The target is the twitching motility protein PilT from Bacillota.

Target sequence: MISIIMGSKGSGKTKAFIDKANSAAVEETGTVVFIMKGDRHKFDLKSSVRFIDTSDFELDSYKVFYGFICGIISRDYDITHIFIDSVTKIVNSDLEKLSTFLGYIEKISEQFNIKFTLTVSSDTADAPDGLHKYLISY

Starting minibinder: MTVAERIERLLREHGSERPLTYLLTPRFIERARRLLAPMFEEEGKTEEEQREVIAYNLAAAAEADRLIRAERGLPPR

Every structure and binding outcome here comes from a prediction of the interface, not from measurement.

## Variant 1

As far as predicted binding goes, F28Y/A60Q/E63V/L67K is beneficial, and this variant replaces the starting design as the parent. In the binder's third helix, Lys67 trades leucine's packing on target Phe57 for a salt bridge to target Asp56. Gln60 reaches target Phe57 as well as Phe68, and Val63 keeps its position's contact with Phe57. In the second helix, Tyr28 lies against target Arg75 and Tyr77, as phenylalanine did. The new charge pair and longer reach plausibly help, but neither is isolated.

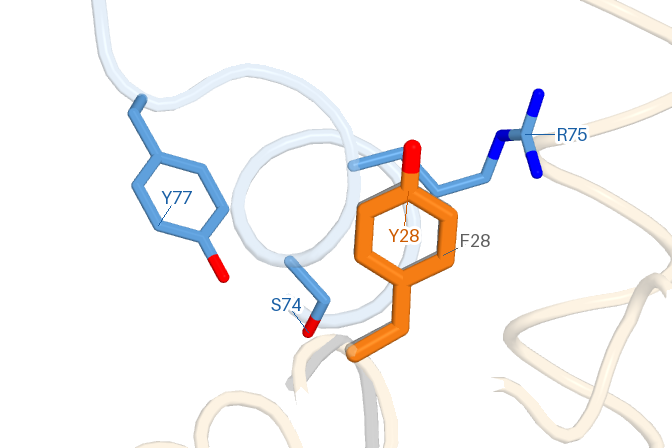
F28Y is shown with the old side chain in gray, the new one in orange, and target Ser74, Arg75 and Tyr77 in blue. In every panel, a dashed line is a polar contact in that particular model; the description keeps to bonds found in a majority of the models.

## Variant 2

With L35K/Q60D/V63K, the binder is predicted to hold the target far less firmly. In the parent, second-helix Leu35 sits against target Cys70, Ile73, Ser74, Ile108 and Phe112, while binder Gln60 and Val63 cover target Phe57. All three mutations bring charge to largely nonpolar surfaces, which is probably costly, though the variant cannot be placed reliably enough to read its contacts.

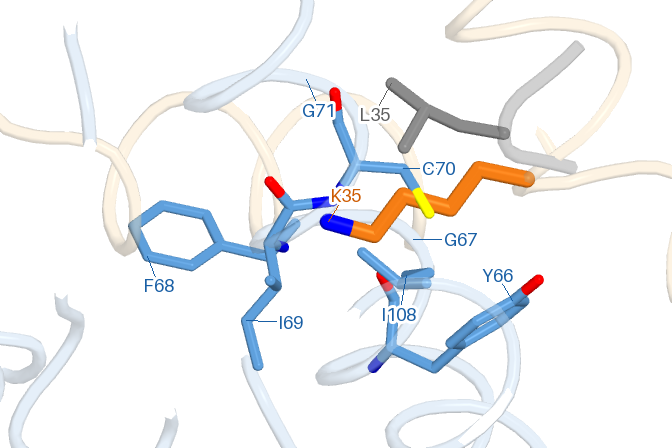
L35K is overlaid on the parent's pose near target Tyr66, Cys70 and Ile108.

## Variant 3

Swapped into the parent, Y28F/R34Q/E43M/Q60G severely impairs modelled binding. Binder Met43 still touches target Lys63 but cannot form glutamate's salt bridge. Gln34 only grazes target Phe112, where arginine packed, and Gly60 nearly lets go of target Phe57 and Phe68. Phe28 keeps tyrosine's partners, so the other three mutations are likelier causes.

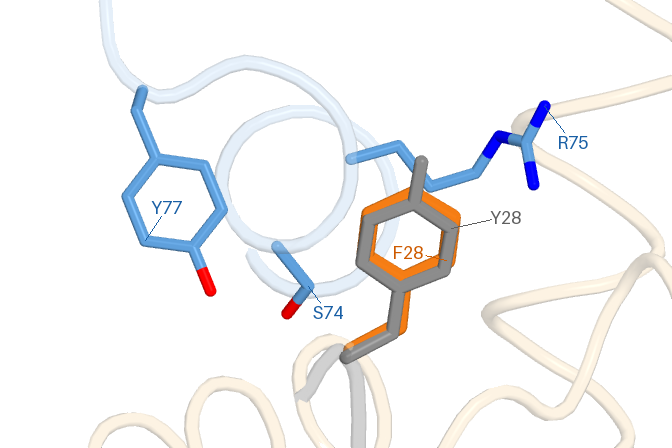
Y28F is shown beside target Ser74, Arg75 and Tyr77.

## Variant 4

With L35W/A64K/D65E, the binder's predicted hold loosens sharply. No dependable bound structure emerges, leaving the parent's contacts as the only guide. Tryptophan may crowd the Leu35 site, and Lys64 brings charge toward nonpolar target Ile52, Phe57 and Ile72. Lengthening binder Asp65 could also disturb its salt bridges to target Arg50 and Arg75.

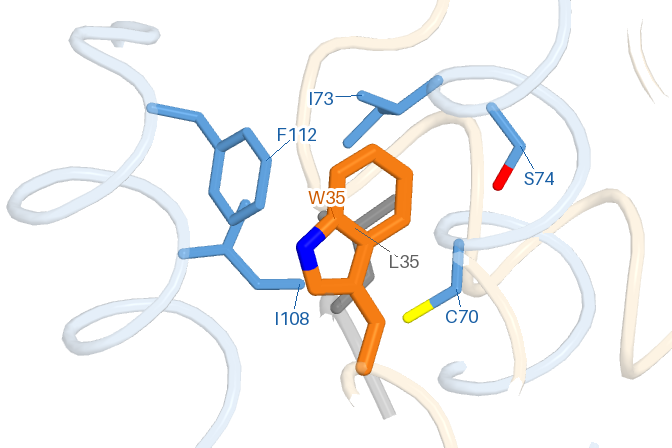
L35W is overlaid on the parent's pose among target Cys70, Ile73, Ile108 and Phe112.

## Variant 5

For R34E/L35F/K67G, the computed binding verdict is strongly unfavorable. Binder Gly67 gives up the salt bridge to target Asp56, and Glu34 keeps little of arginine's contact with target Phe112. Phe35 meets the same residues as leucine, although a rigid ring need not fit them equally well. The lost contacts offer an explanation without clearing L35F.

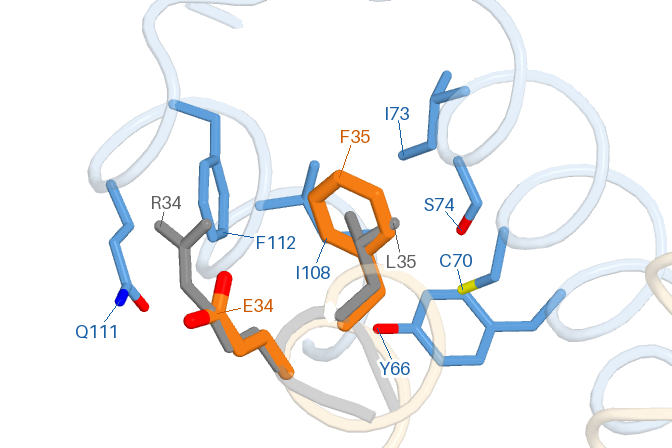
L35F and R34E are shown with target Tyr66, Cys70, Ile73, Gln111 and Phe112.

## Variant 6

Versus the parent, H14Y/Y28F/K45Y is predicted to be the weaker binder. In the binder's first helix, His14 rests on target Asp56 and hydrogen-bonds to its backbone, whereas Tyr14 finds no stable partner. Phe28 retains its position's packing, but binder Asp65 loses its bridge to target Arg75. Replacing loop residue Lys45 removes a like charge near target Lys63, apparently without making up for these losses.

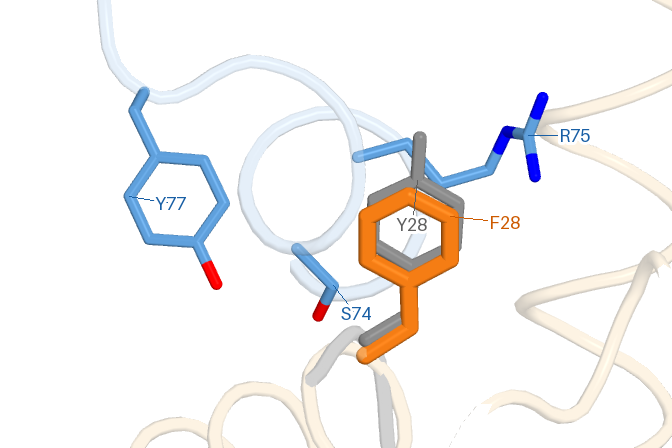
Y28F appears against target Ser74, Arg75 and Tyr77.

## Variant 7

For predicted binding, L35M/Q60I/K67I is highly detrimental. Binder Met35 and Ile60 keep their predecessors' partners, but Ile67 cannot pair with target Asp56 and only brushes it and Phe57. Binder His14 also loses its hydrogen bond, and binder Pro38 comes away from target Tyr104 and Lys107. As in variant 5, losing the Lys67 salt bridge may contribute, though both variants also replace Leu35.

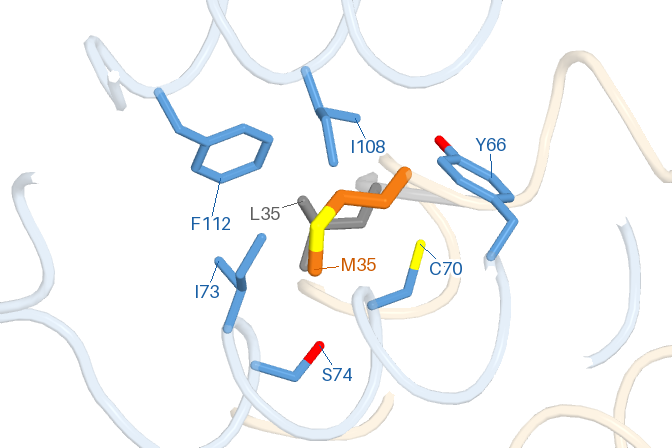
L35M is shown among target Tyr66, Cys70, Ile73, Ile108 and Phe112.

## Variant 8

With E13R/S16V/A64V, the binder is expected to hold the target more firmly, and this variant becomes the parent. Binder Ala64 scarcely reached target Ile52, Phe57 and Ile72, while Val64 packs against Ile52, Phe57 and Phe68. A slightly larger nonpolar side chain seems to fill spare room on this hydrophobic patch. Positions 13 and 16 make no lasting target contact before or after, so A64V is the likeliest contributor, although it is not tested alone.

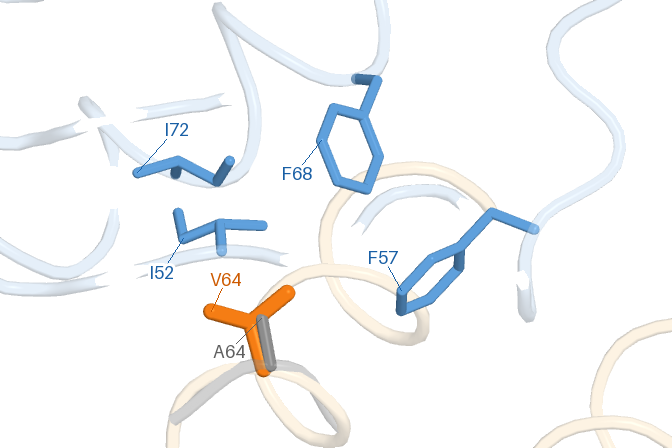
A64V is shown with target Ile52, Phe57, Phe68 and Ile72.

## Variant 9

Introduced into the new parent, L35Y/Q60I/V63I/D65E impairs predicted binding. Binder Tyr35, Ile60 and Ile63 keep the parent's partners. The clearest difference is at Glu65, which lacks aspartate's salt bridges to target Arg50 and Arg75. Because the charge is unchanged, this suggests that side-chain length matters for engaging those arginines.

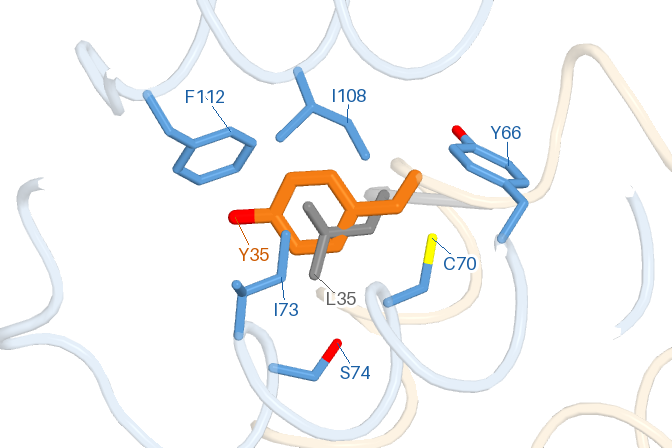
L35Y is shown among target Tyr66, Cys70, Ile73, Ile108 and Phe112.

## Variant 10

With N57F/Q60A/K67L, the modelled hold on the target loosens greatly. At binder position 57, phenylalanine adds packing on target Val64 and Phe68 but forfeits asparagine's hydrogen bond to the backbone of target Gly67. Ala60 no longer reaches target Phe68, and Leu67 loses the bridge to target Asp56. The added nonpolar contact apparently cannot replace these interactions.

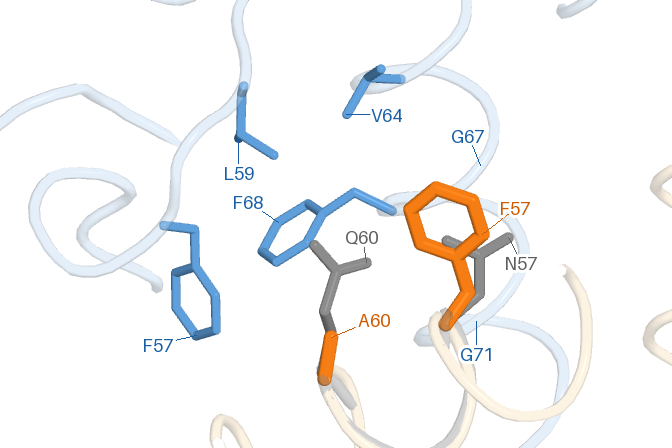
N57F and Q60A are shown with target Phe57, Val64, Gly67 and Phe68.

## Variant 11

The predicted verdict on R31G/M39L/D65P is very unfavorable. Binder Arg31 hydrogen-bonds to the backbone of target Ile73 and lies along Ser74, Tyr77 and Phe112, and glycine loses nearly all of this. Pro65 exchanges the aspartate salt bridges for a backbone hydrogen bond to target Arg50, and may strain the third helix. Leu39 preserves methionine's contacts with target Lys63, Tyr66 and Tyr104, making it the least obvious cause.

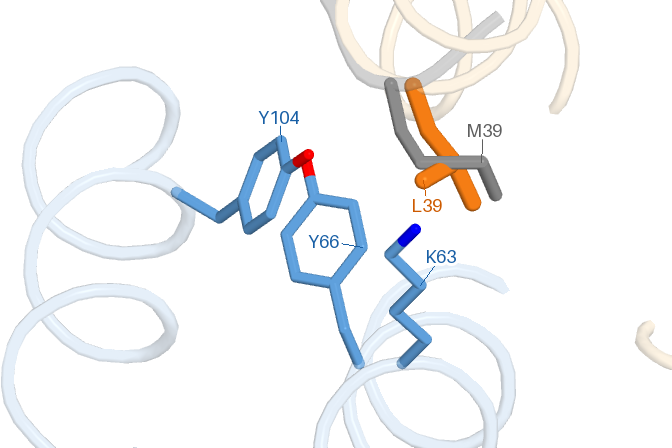
M39L is shown beside target Lys63, Tyr66 and Tyr104.

## Variant 12

Against the parent, R13K/M39S/N57V/Q60G is computed to be much the weaker binder. Ser39 reaches only target Tyr66, Val57 loses the hydrogen bond to target Gly67, and Gly60 retains just a trace of contact with target Phe57. Lys13 adds only a glancing touch on target Asp56. Thinning contacts on the second and third helices together probably accounts for the drop.

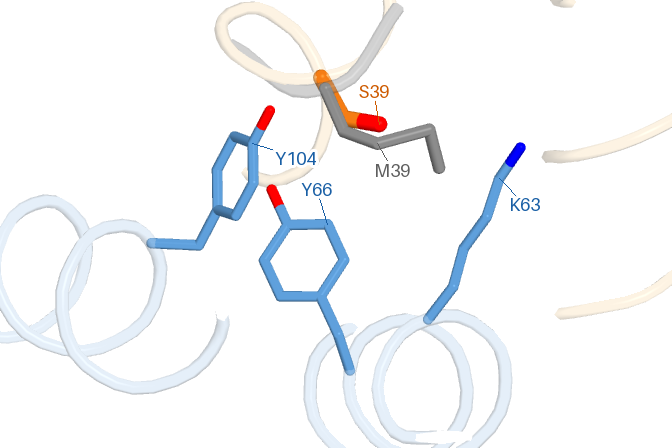
M39S is shown beside target Lys63, Tyr66 and Tyr104.

## Variant 13

As far as predicted binding goes, R27M/Y28Q/M39E/A62Y is roughly neutral, and the parent stays. Binder Gln28 keeps target Arg75 but loses Tyr77, which binder Met27 now covers, perhaps in compensation. Glu39 loses target Tyr104 but remains against Tyr66 and Lys63, whose positive charge may make an acid tolerable. Tyr62, like alanine, hardly reaches target Arg75.

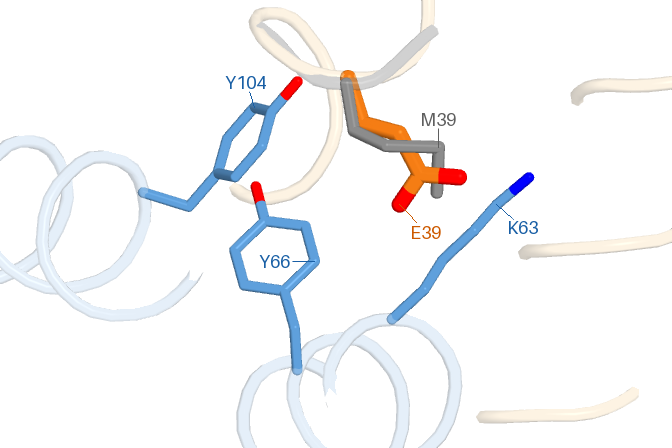
M39E is shown beside target Lys63, Tyr66 and Tyr104.

## Variant 14

With Y28F/L35R/V63R, the binder is predicted to grip the target far less firmly. Its placement is too uncertain to assign new contacts. Y28F removes only a hydroxyl, whereas the arginines replace nonpolar side chains facing the target's Ile73 and Phe57 patches. This echoes variant 2 and suggests that at least one of positions 35 and 63 tolerates positive charge poorly.

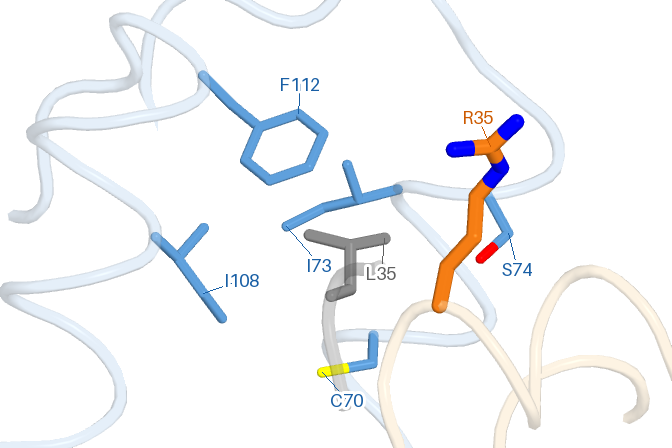
L35R is overlaid on the parent's pose among target Cys70, Ile73, Ile108 and Phe112.

## Variant 15

Swapped into the parent, L35V/E71Y/R72L weakens modelled binding. The shorter Val35 loses target Ser74 and Ile108, along with the hydrogen bond from its backbone to target Tyr66. Late in the third helix, Tyr71 replaces a salt bridge to target Lys42 with packing, and Leu72 gives up arginine's hydrogen bonds to the backbone of target Ser47, Ser48 and Val49. Any of these losses could matter.

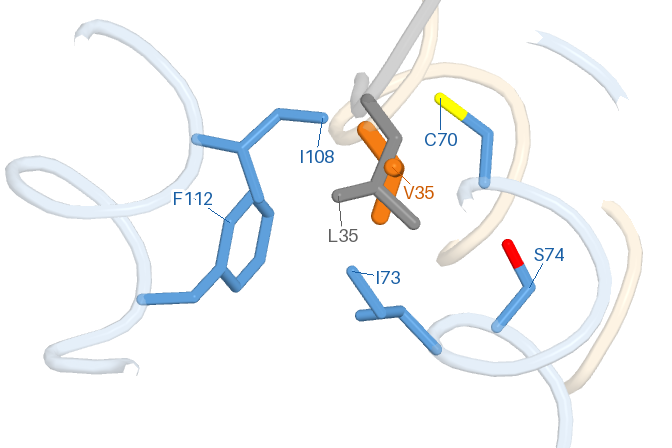
L35V is shown among target Cys70, Ile73, Ser74, Ile108 and Phe112.

## Variant 16

With L10E/R13V/L35F/E42N, the predicted hold loosens drastically. In the binder's first helix, Glu10 loses leucine's packing on target Phe57, while position 13 stays off the interface. Phe35 keeps leucine's partners, and Asn42 preserves the hydrogen bond to target Tyr104. Binder Arg31 also comes off target Phe112. Less nonpolar cover or a poorer fit at position 35 may contribute, but the contacts do not fully explain so large a drop.

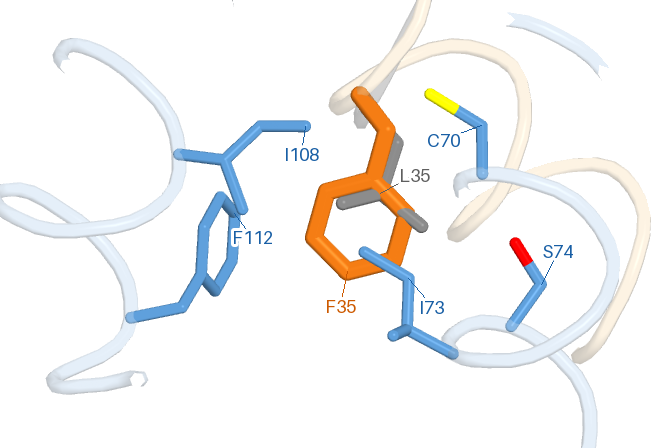
L35F is shown among target Cys70, Ile73, Ser74, Ile108 and Phe112.

## The resulting design

The best design is variant 8, which carries F28Y/A60Q/E63V/L67K plus E13R/S16V/A64V. It is predicted to bind far better than the starting design, and its interface is modelled with confidence.

Final sequence: MTVAERIERLLRRHGVERPLTYLLTPRYIERARRLLAPMFEEEGKTEEEQREVIAYNLAQAAVVDRKIRAERGLPPR

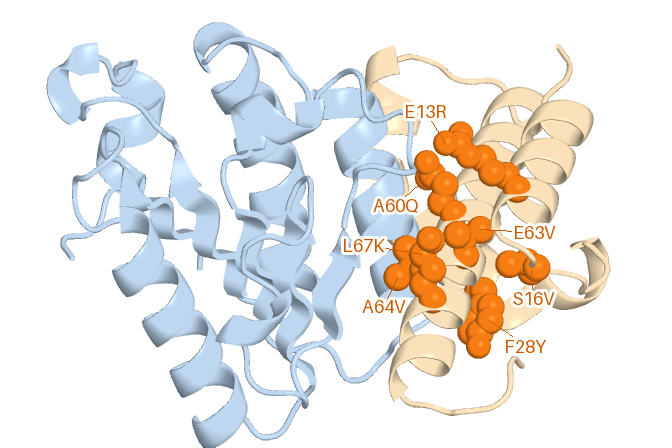
The final complex is shown with the target in pale blue, the binder in pale orange, and side chains that differ from the start as orange spheres.

## What PilT wants from a binder

Mutations always come in groups here, so preferences at single positions are inferences. On the binder's second helix, the predictions favor leucine at 35, facing target Cys70, Ile73, Ile108 and Phe112. Every variant that replaces it fares worse, even when its contacts persist. They also favor keeping binder Arg31 and Arg34 against target Phe112, and Glu43 paired with target Lys63. Binder positions 28 and 39 appear to allow some latitude.

Around target Phe57 and Phe68, the predictions favor modest nonpolar side chains at binder positions 10, 63 and 64, with glutamine at 60. Polar pairings surround this patch: binder Lys67 and His14 with target Asp56, the short Asp65 with target Arg50 and Arg75, and Glu71 with target Lys42. Binder Asn57 and Arg72 supply hydrogen bonds to the target's backbone.

The predictions argue against positive charge at binder positions 35, 63 and 64, aromatic rings at 35, shrinking 31 or 60, and trading salt bridges or hydrogen bonds for nonpolar bulk.